The starting design was a 122-residue nanobody, modelled with all three CDR loops against a helix-turn-helix domain-containing protein from Burkholderia. Every structure described here, like every gain, loss or neutral result, was computed rather than measured.

Target sequence: MSLHHENLAWEIELPSVKKIVLLAIARAANLNNRECCPSVQHLAFKCGLSESAVRSGIEALVELGLLEVMKVPGKGRVYRVMLGVEQPA

Starting nanobody: QVQLQESGGGSVQAGGSLTLSCAASGYTSRIYEMGWFRQAPGKENEGVAAINIFNGRTTYADSVKGRFTISRDNAKDTVYLRMNSLKPEDTAIYYCASKSISVDFGRPYKYWGQGTQVTVSS

In silico complex, binder last:
Amino acid sequence: MSLHHENLAWEIELPSVKKIVLLAIARAANLNNRECCPSVQHLAFKCGLSESAVRSGIEALVELGLLEVMKVPGKGRVYRVMLGVEQPA
Amino acid sequence: QVQLQESGGGSVQAGGSLTLSCAASGYTSRIYEMGWFRQAPGKENEGVAAINIFNGRTTYADSVKGRFTISRDNAKDTVYLRMNSLKPEDTAIYYCASKSISVDFGRPYKYWGQGTQVTVSS
């Protein structure tokens, strides 16, 4: 769980559905590796959204580059929040 | 309401190098992608390179792969285009452009800089 990544997510201007999904995932993410694996069912409960709306929101966040998704054997889907990622000039 | 300012253009000999900068200002919190385009006299505008602001993934035109590198400094809201092994065919006005989340979803780049001239002599 990371308040750091959640605080960064608040600074991203997004439509409400995408915004609440990003906030929920960012809060769940580990501070050190920026990863988490909440179920779509759990995210739907947390966000007050249907599972379909959560899936669509995740797809949009991946398209925008704010999330990466990995399938890990035994764990299912792992999300990585791409917040505060620095690159040298 | 995003302003983009290019810098670093100029004249170089073939085989030389230049680095362009593009600083974004104004309402930059929605920018998710920035890129470089170029236009030579009498030719159509061509995409050169782009970078995703959040994950750093890059794309390049085939004509510049291996020679040009796009990078970003998110703390300064700035992207760079390092151009190596320049050829006379790279002579063009280079434009910086950006895409914003809620406004530009699925659309072409909306915000553009004024351009900077790059001239490569043989």

With each chain numbered sequentially, CDR1 placed Y27 and R30 against target E13, and Y32 against target L64. In CDR2, N52 hydrogen-bonded to the backbone of target L64, F54 nestled among target I12, G65 and L66, N55 rested on target M82, and R57 formed a salt bridge with target E68. Framework R72 reached target V85 and Q87. From CDR3, I101 lay against target L14 and L64, and F105 against target E63. Each candidate was made from the best design so far, called the parent, and compared with it.

Changing Y to L at position 27 and R to K at position 30 left predicted potency about the same. The hydrogen bond and salt bridge to target E13 both disappeared, although K30 still touched it, suggesting that neither bond was essential.

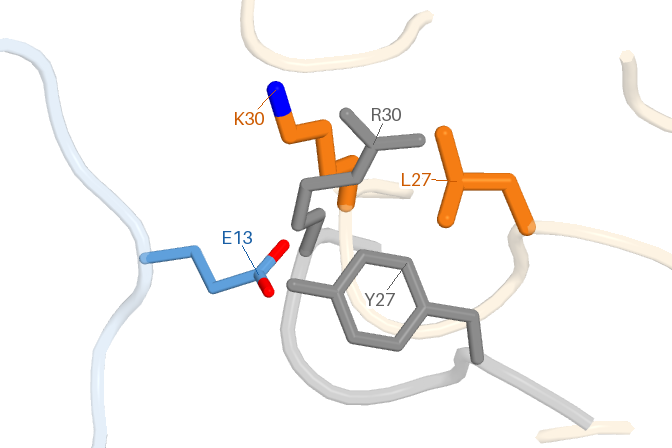
Y to L at position 27 and R to K at position 30 beside target E13, with old side chains gray, new ones orange and target residues blue. Only one of the repeated predictions is pictured each time, with dashes for its possible hydrogen bonds; a bond that most other predictions lack is treated as absent in the text.

With Y to I at position 32, F to M at position 54 and R to E at position 57, the nanobody was expected to bind far worse. It could not be placed reliably. Two aromatic rings had left the patch around target L64, and an acid had replaced the partner of target E68; either could have mattered.

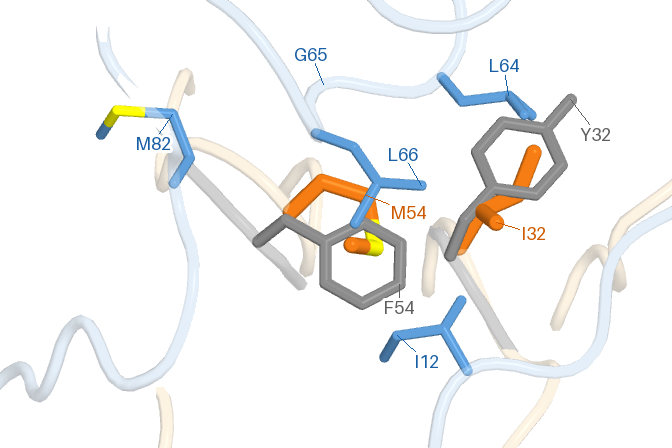
Y to I at position 32 and F to M at position 54, overlaid on the parent's pose near target I12, L64 and L66.

Carrying N to M at position 52, N to I at position 55 and F to H at position 105, the modelled complex appeared far less stable. No dependable arrangement emerged. Methionine could not reproduce the hydrogen bond to target L64, but contacts with target M82 and E63 were also at stake.

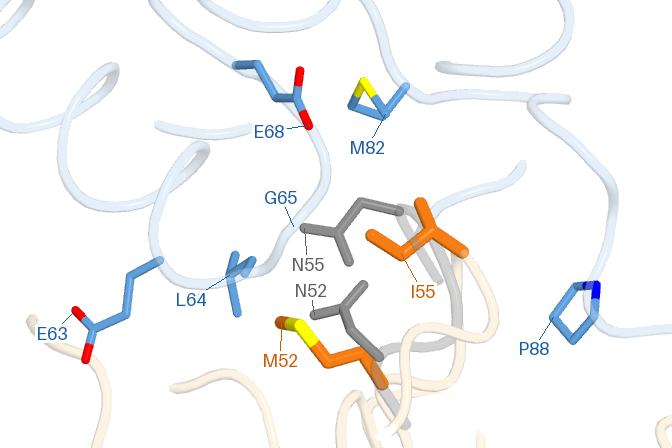
N to M at position 52 and N to I at position 55 near target L64, G65 and M82.

Changing Y to F at position 32 and R to Y at position 57 made the binder neither more nor less potent in the prediction. F32 still leaned on target L64, while Y57 gave up the salt bridge to target E68. Both that bridge and the hydroxyl of Y32 seemed dispensable.

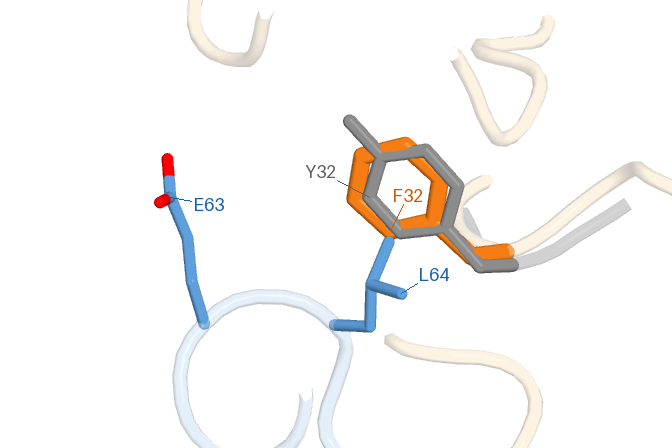
Y to F at position 32 beside target E63 and L64.

Given N to V at position 52 and R to K at position 57, the candidate was predicted to bind far worse. Its placement was uncertain. Since position 57 had tolerated tyrosine, the likelier cause was valine's inability to replace the bond from N52 to the target backbone.

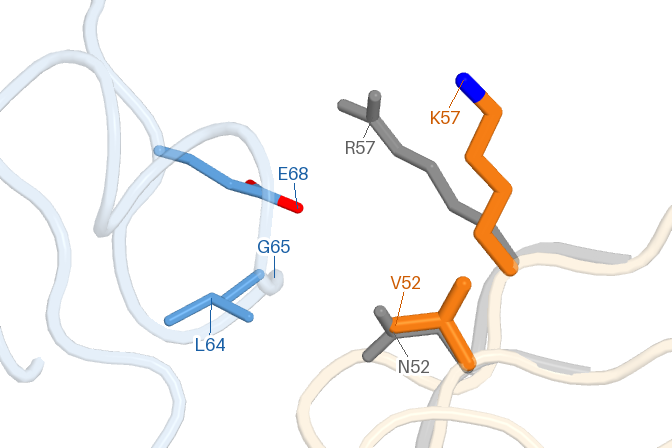
N to V at position 52 and R to K at position 57, overlaid on the parent's pose near target L64, G65 and E68.

With F to N at position 54 and N to I at position 55, computed stability fell sharply. The model found no convincing fit. A small amide would probably cover target I12 and L66 poorly, although the change beside target M82 may have contributed.

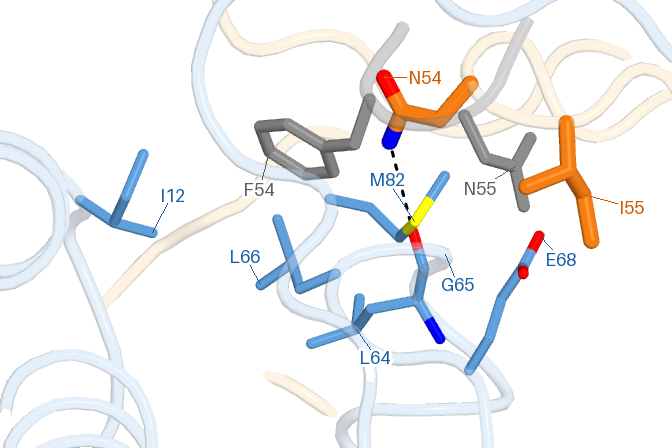
F to N at position 54 and N to I at position 55 near target I12, L66 and M82.

Changing G to F at position 56 and V to D at position 103 greatly raised predicted potency. Where glycine had only grazed target Q87, the ring spread across target V85 through P88. D103 met target P15, whereas valine had lacked a steady partner. Their contributions could not be separated, and both passed into the new parent.

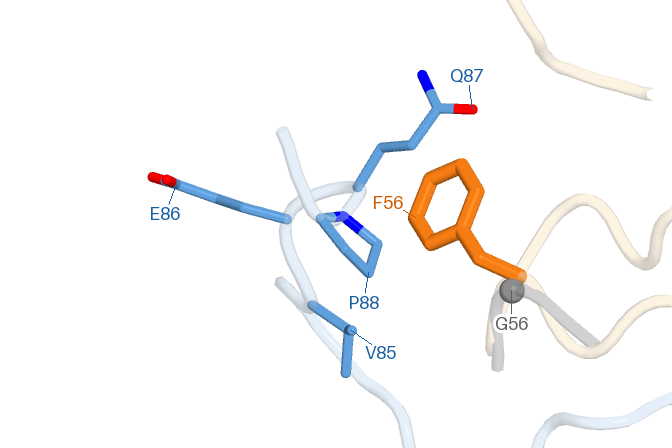
G to F at position 56 beside target V85, E86, Q87 and P88.

With R to N at position 30, F to L at position 54 and R to Y at position 107, binding was expected to be far worse. The parent's arginines had paired with target E13 and E63, and the candidate had no reliable position. Losing those charges, or the ring at 54, could have explained the decline.

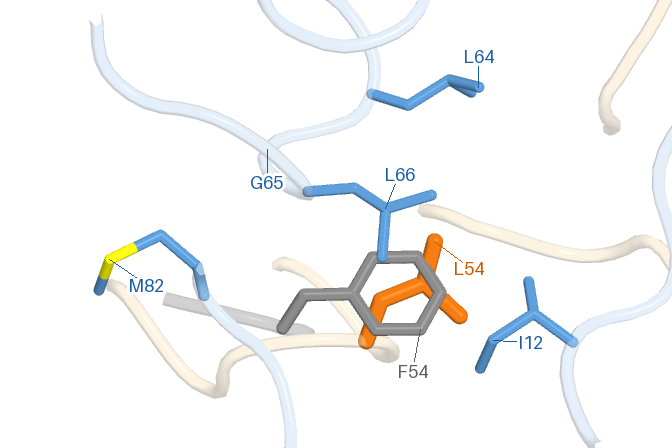
F to L at position 54 among target I12, G65 and L66.

Carrying F to M at position 56 and R to K at position 107, the modelled complex appeared about as stable as the parent, which was kept. Methionine retained contact with target V85 and Q87. Lysine lost the salt bridge to target E63, apparently at little cost.

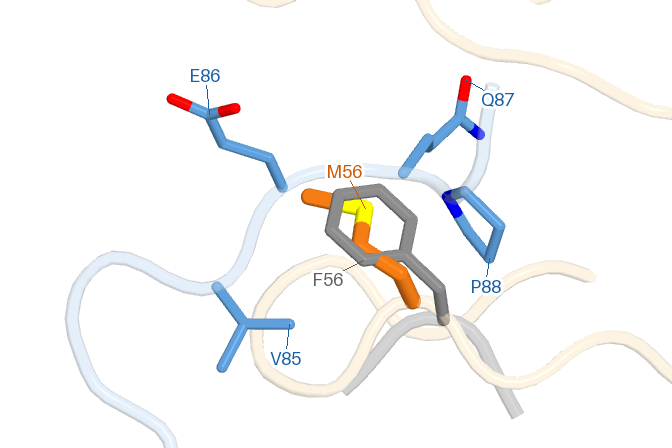
F to M at position 56 beside target V85 through P88.

Changing R to S at position 30, M to V at position 34 and F to G at position 56 lowered predicted potency. Serine scarcely reached target E13, and glycine abandoned target V85 through P88. Position 34 had no steady target contact in either form, so any effect there was presumably indirect.

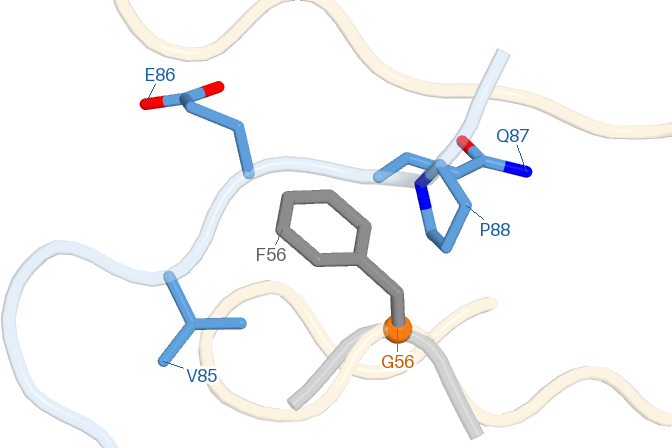
F to G at position 56 near target V85 through P88.

With S to N at position 29, I to T at position 101 and S to T at position 102, the nanobody was predicted to bind better. S29 had hydrogen-bonded to target E13; N29 bonded to the backbone of target E11 and paired backbone to backbone with E13. T101 gave up target L64 but kept L14 and bonded to the E13 backbone. Position 102, formerly brushing target P15 and K18, also settled against E13. The new backbone bonds plausibly outweighed the loss of Y27's hydrogen bond, and this candidate became the parent.

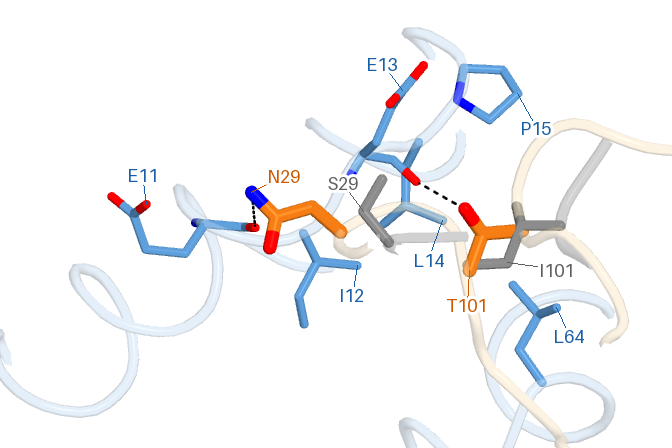
S to N at position 29 and I to T at position 101 along target E11 through P15.

Carrying N to T at position 29, Y to F at position 32 and F to N at position 56, the complex was computed to be less stable. T29 bonded to target E13 but no longer to E11, while F32 stayed on target L64. N56 traded the ring's broad coverage for contact with target Q87 and a bond to the E86 backbone. T101 also lost target L14, leaving several possible causes.

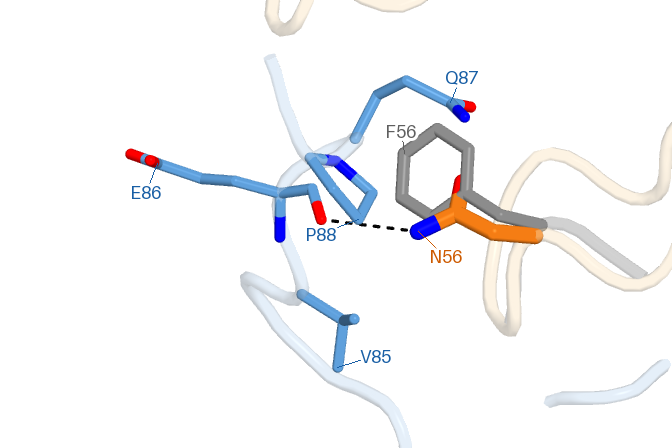
F to N at position 56 beside target V85 through P88.

Changing N to L at position 29 and Y to N at position 32 rendered the binder far less potent in the model. Leucine lost both backbone bonds to target E11 and E13, which a new bond from N32 to the backbone of target L64 apparently could not offset. CDR3 also lost contacts with target L14 and A60.

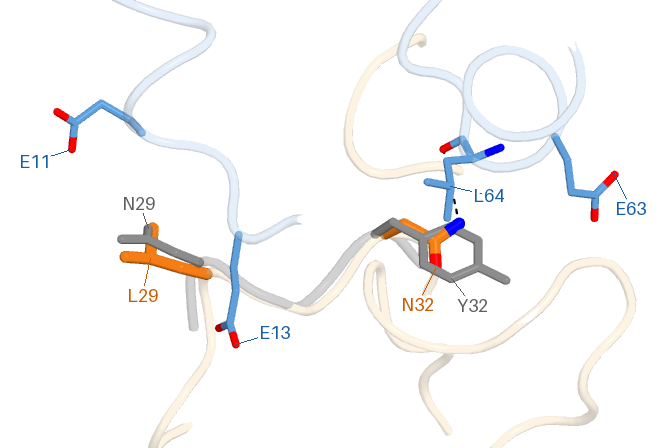
N to L at position 29 and Y to N at position 32 near target E11, E13 and L64.

Given N to S at position 52, F to M at position 56 and T to N at position 101, the candidate was expected to bind far worse. No trustworthy structure resulted. Methionine at 56 had been tolerated earlier, so suspicion fell on replacing N52 and T101, both bonded to the target backbone in the parent.

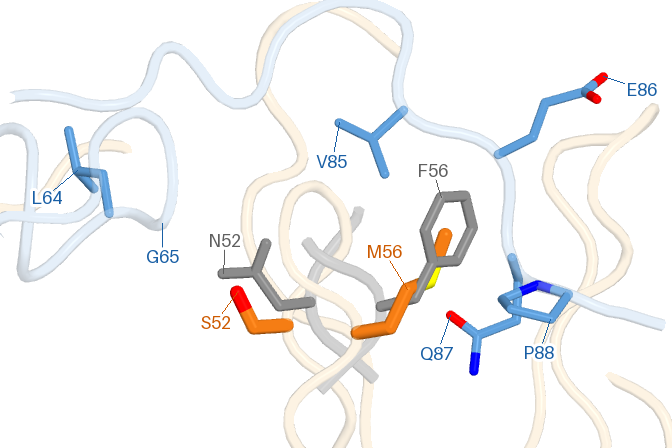
N to S at position 52 and F to M at position 56 near target L64 and V85 through P88.

With N to K at position 55, F to I at position 56 and F to L at position 105, the modelled complex appeared much less stable. I56 retained only target Q87, but K55 added target G65 to M82, and L105 added target L64 to A60 and E63. These contacts did not readily explain so large a drop.

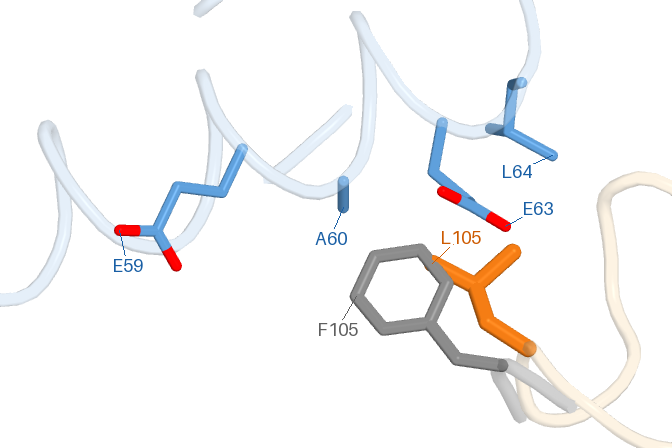
F to L at position 105 beside target A60, E63 and L64.

Changing N to G at position 29, N to D at position 55 and T to I at position 102 cut predicted potency sharply. G29 lost the bond to target E11 and D55 only skimmed target M82, although I102 stayed on target E13. The nanobody also shifted, losing contacts with target P88 and A60. An added acid near target E68 may have contributed.

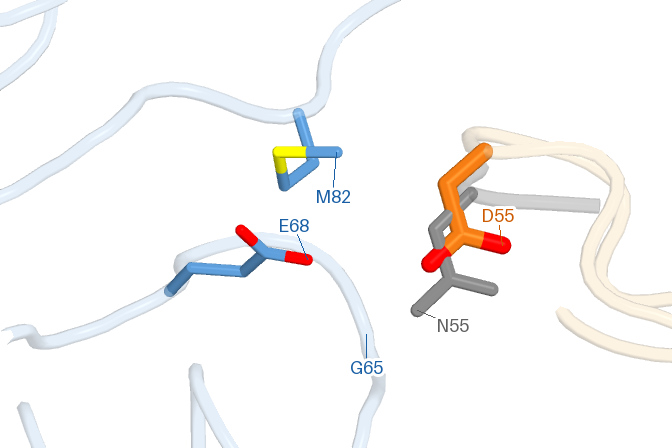
N to D at position 55 near target G65, E68 and M82.

With Y to F at position 32, F to G at position 56 and G to P at position 106, the nanobody was predicted to bind better, and all three changes were kept. F32 remained on target L64, while neither G56 nor P106 made steady contact. With the ring at 56 gone, R72 regained target V85 and Q87. D104 gained a salt bridge to target K18 as F105 left target A60 and E63. Proline may have reshaped CDR3, but it was never tested alone, and the other two changes had each appeared in poorer candidates.

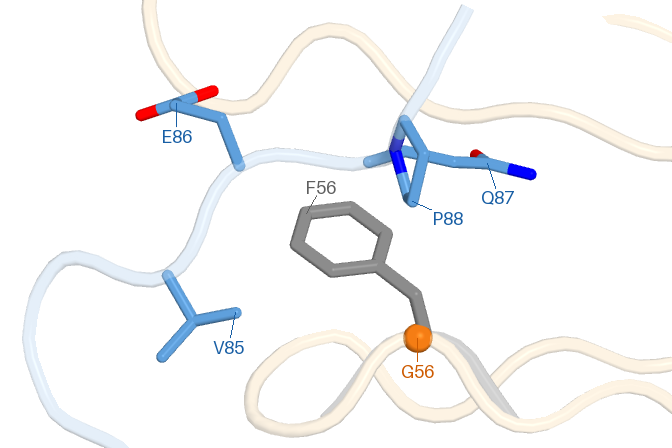
F to G at position 56 beside target V85, E86, Q87 and P88.

That candidate was the best overall, with a confidently modelled interface and far better predicted binding than the start. It differed from the starting nanobody in carrying N29, F32, T101, T102, D103 and P106.

Final nanobody: QVQLQESGGGSVQAGGSLTLSCAASGYTNRIFEMGWFRQAPGKENEGVAAINIFNGRTTYADSVKGRFTISRDNAKDTVYLRMNSLKPEDTAIYYCASKSTTDDFPRPYKYWGQGTQVTVSS

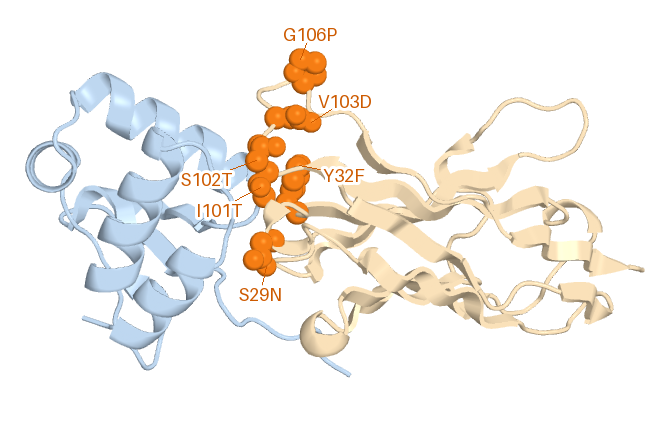
The whole final complex, with the target pale blue, the binder pale orange and side chains differing from the start as orange spheres.

Taken together, the predictions favored a binder that hydrogen-bonded to the target's backbone and covered the nonpolar surface beside it. This meant asparagine at 29 and threonine at 101 and 102 along target E11 to E13, asparagine at 52 and an aromatic ring at 32 for target L64, phenylalanine at 54 against target I12 and L66, and asparagine at 55 beside target M82. Every candidate altering 52, 54 or 55 fared far worse, though always with other changes present. Aspartate at 103 and proline at 106 accompanied gains without being isolated.

The predictions were more permissive at target V85 and Q87, which accepted phenylalanine or methionine at binder position 56, or R72 when 56 was glycine. Salt bridges from binder positions 30, 57 and 107 each seemed expendable. The changes to avoid, by these estimates, were those that removed the rings at 32 and 54, replaced N55, or gave up the backbone bonds made by N29 and N52.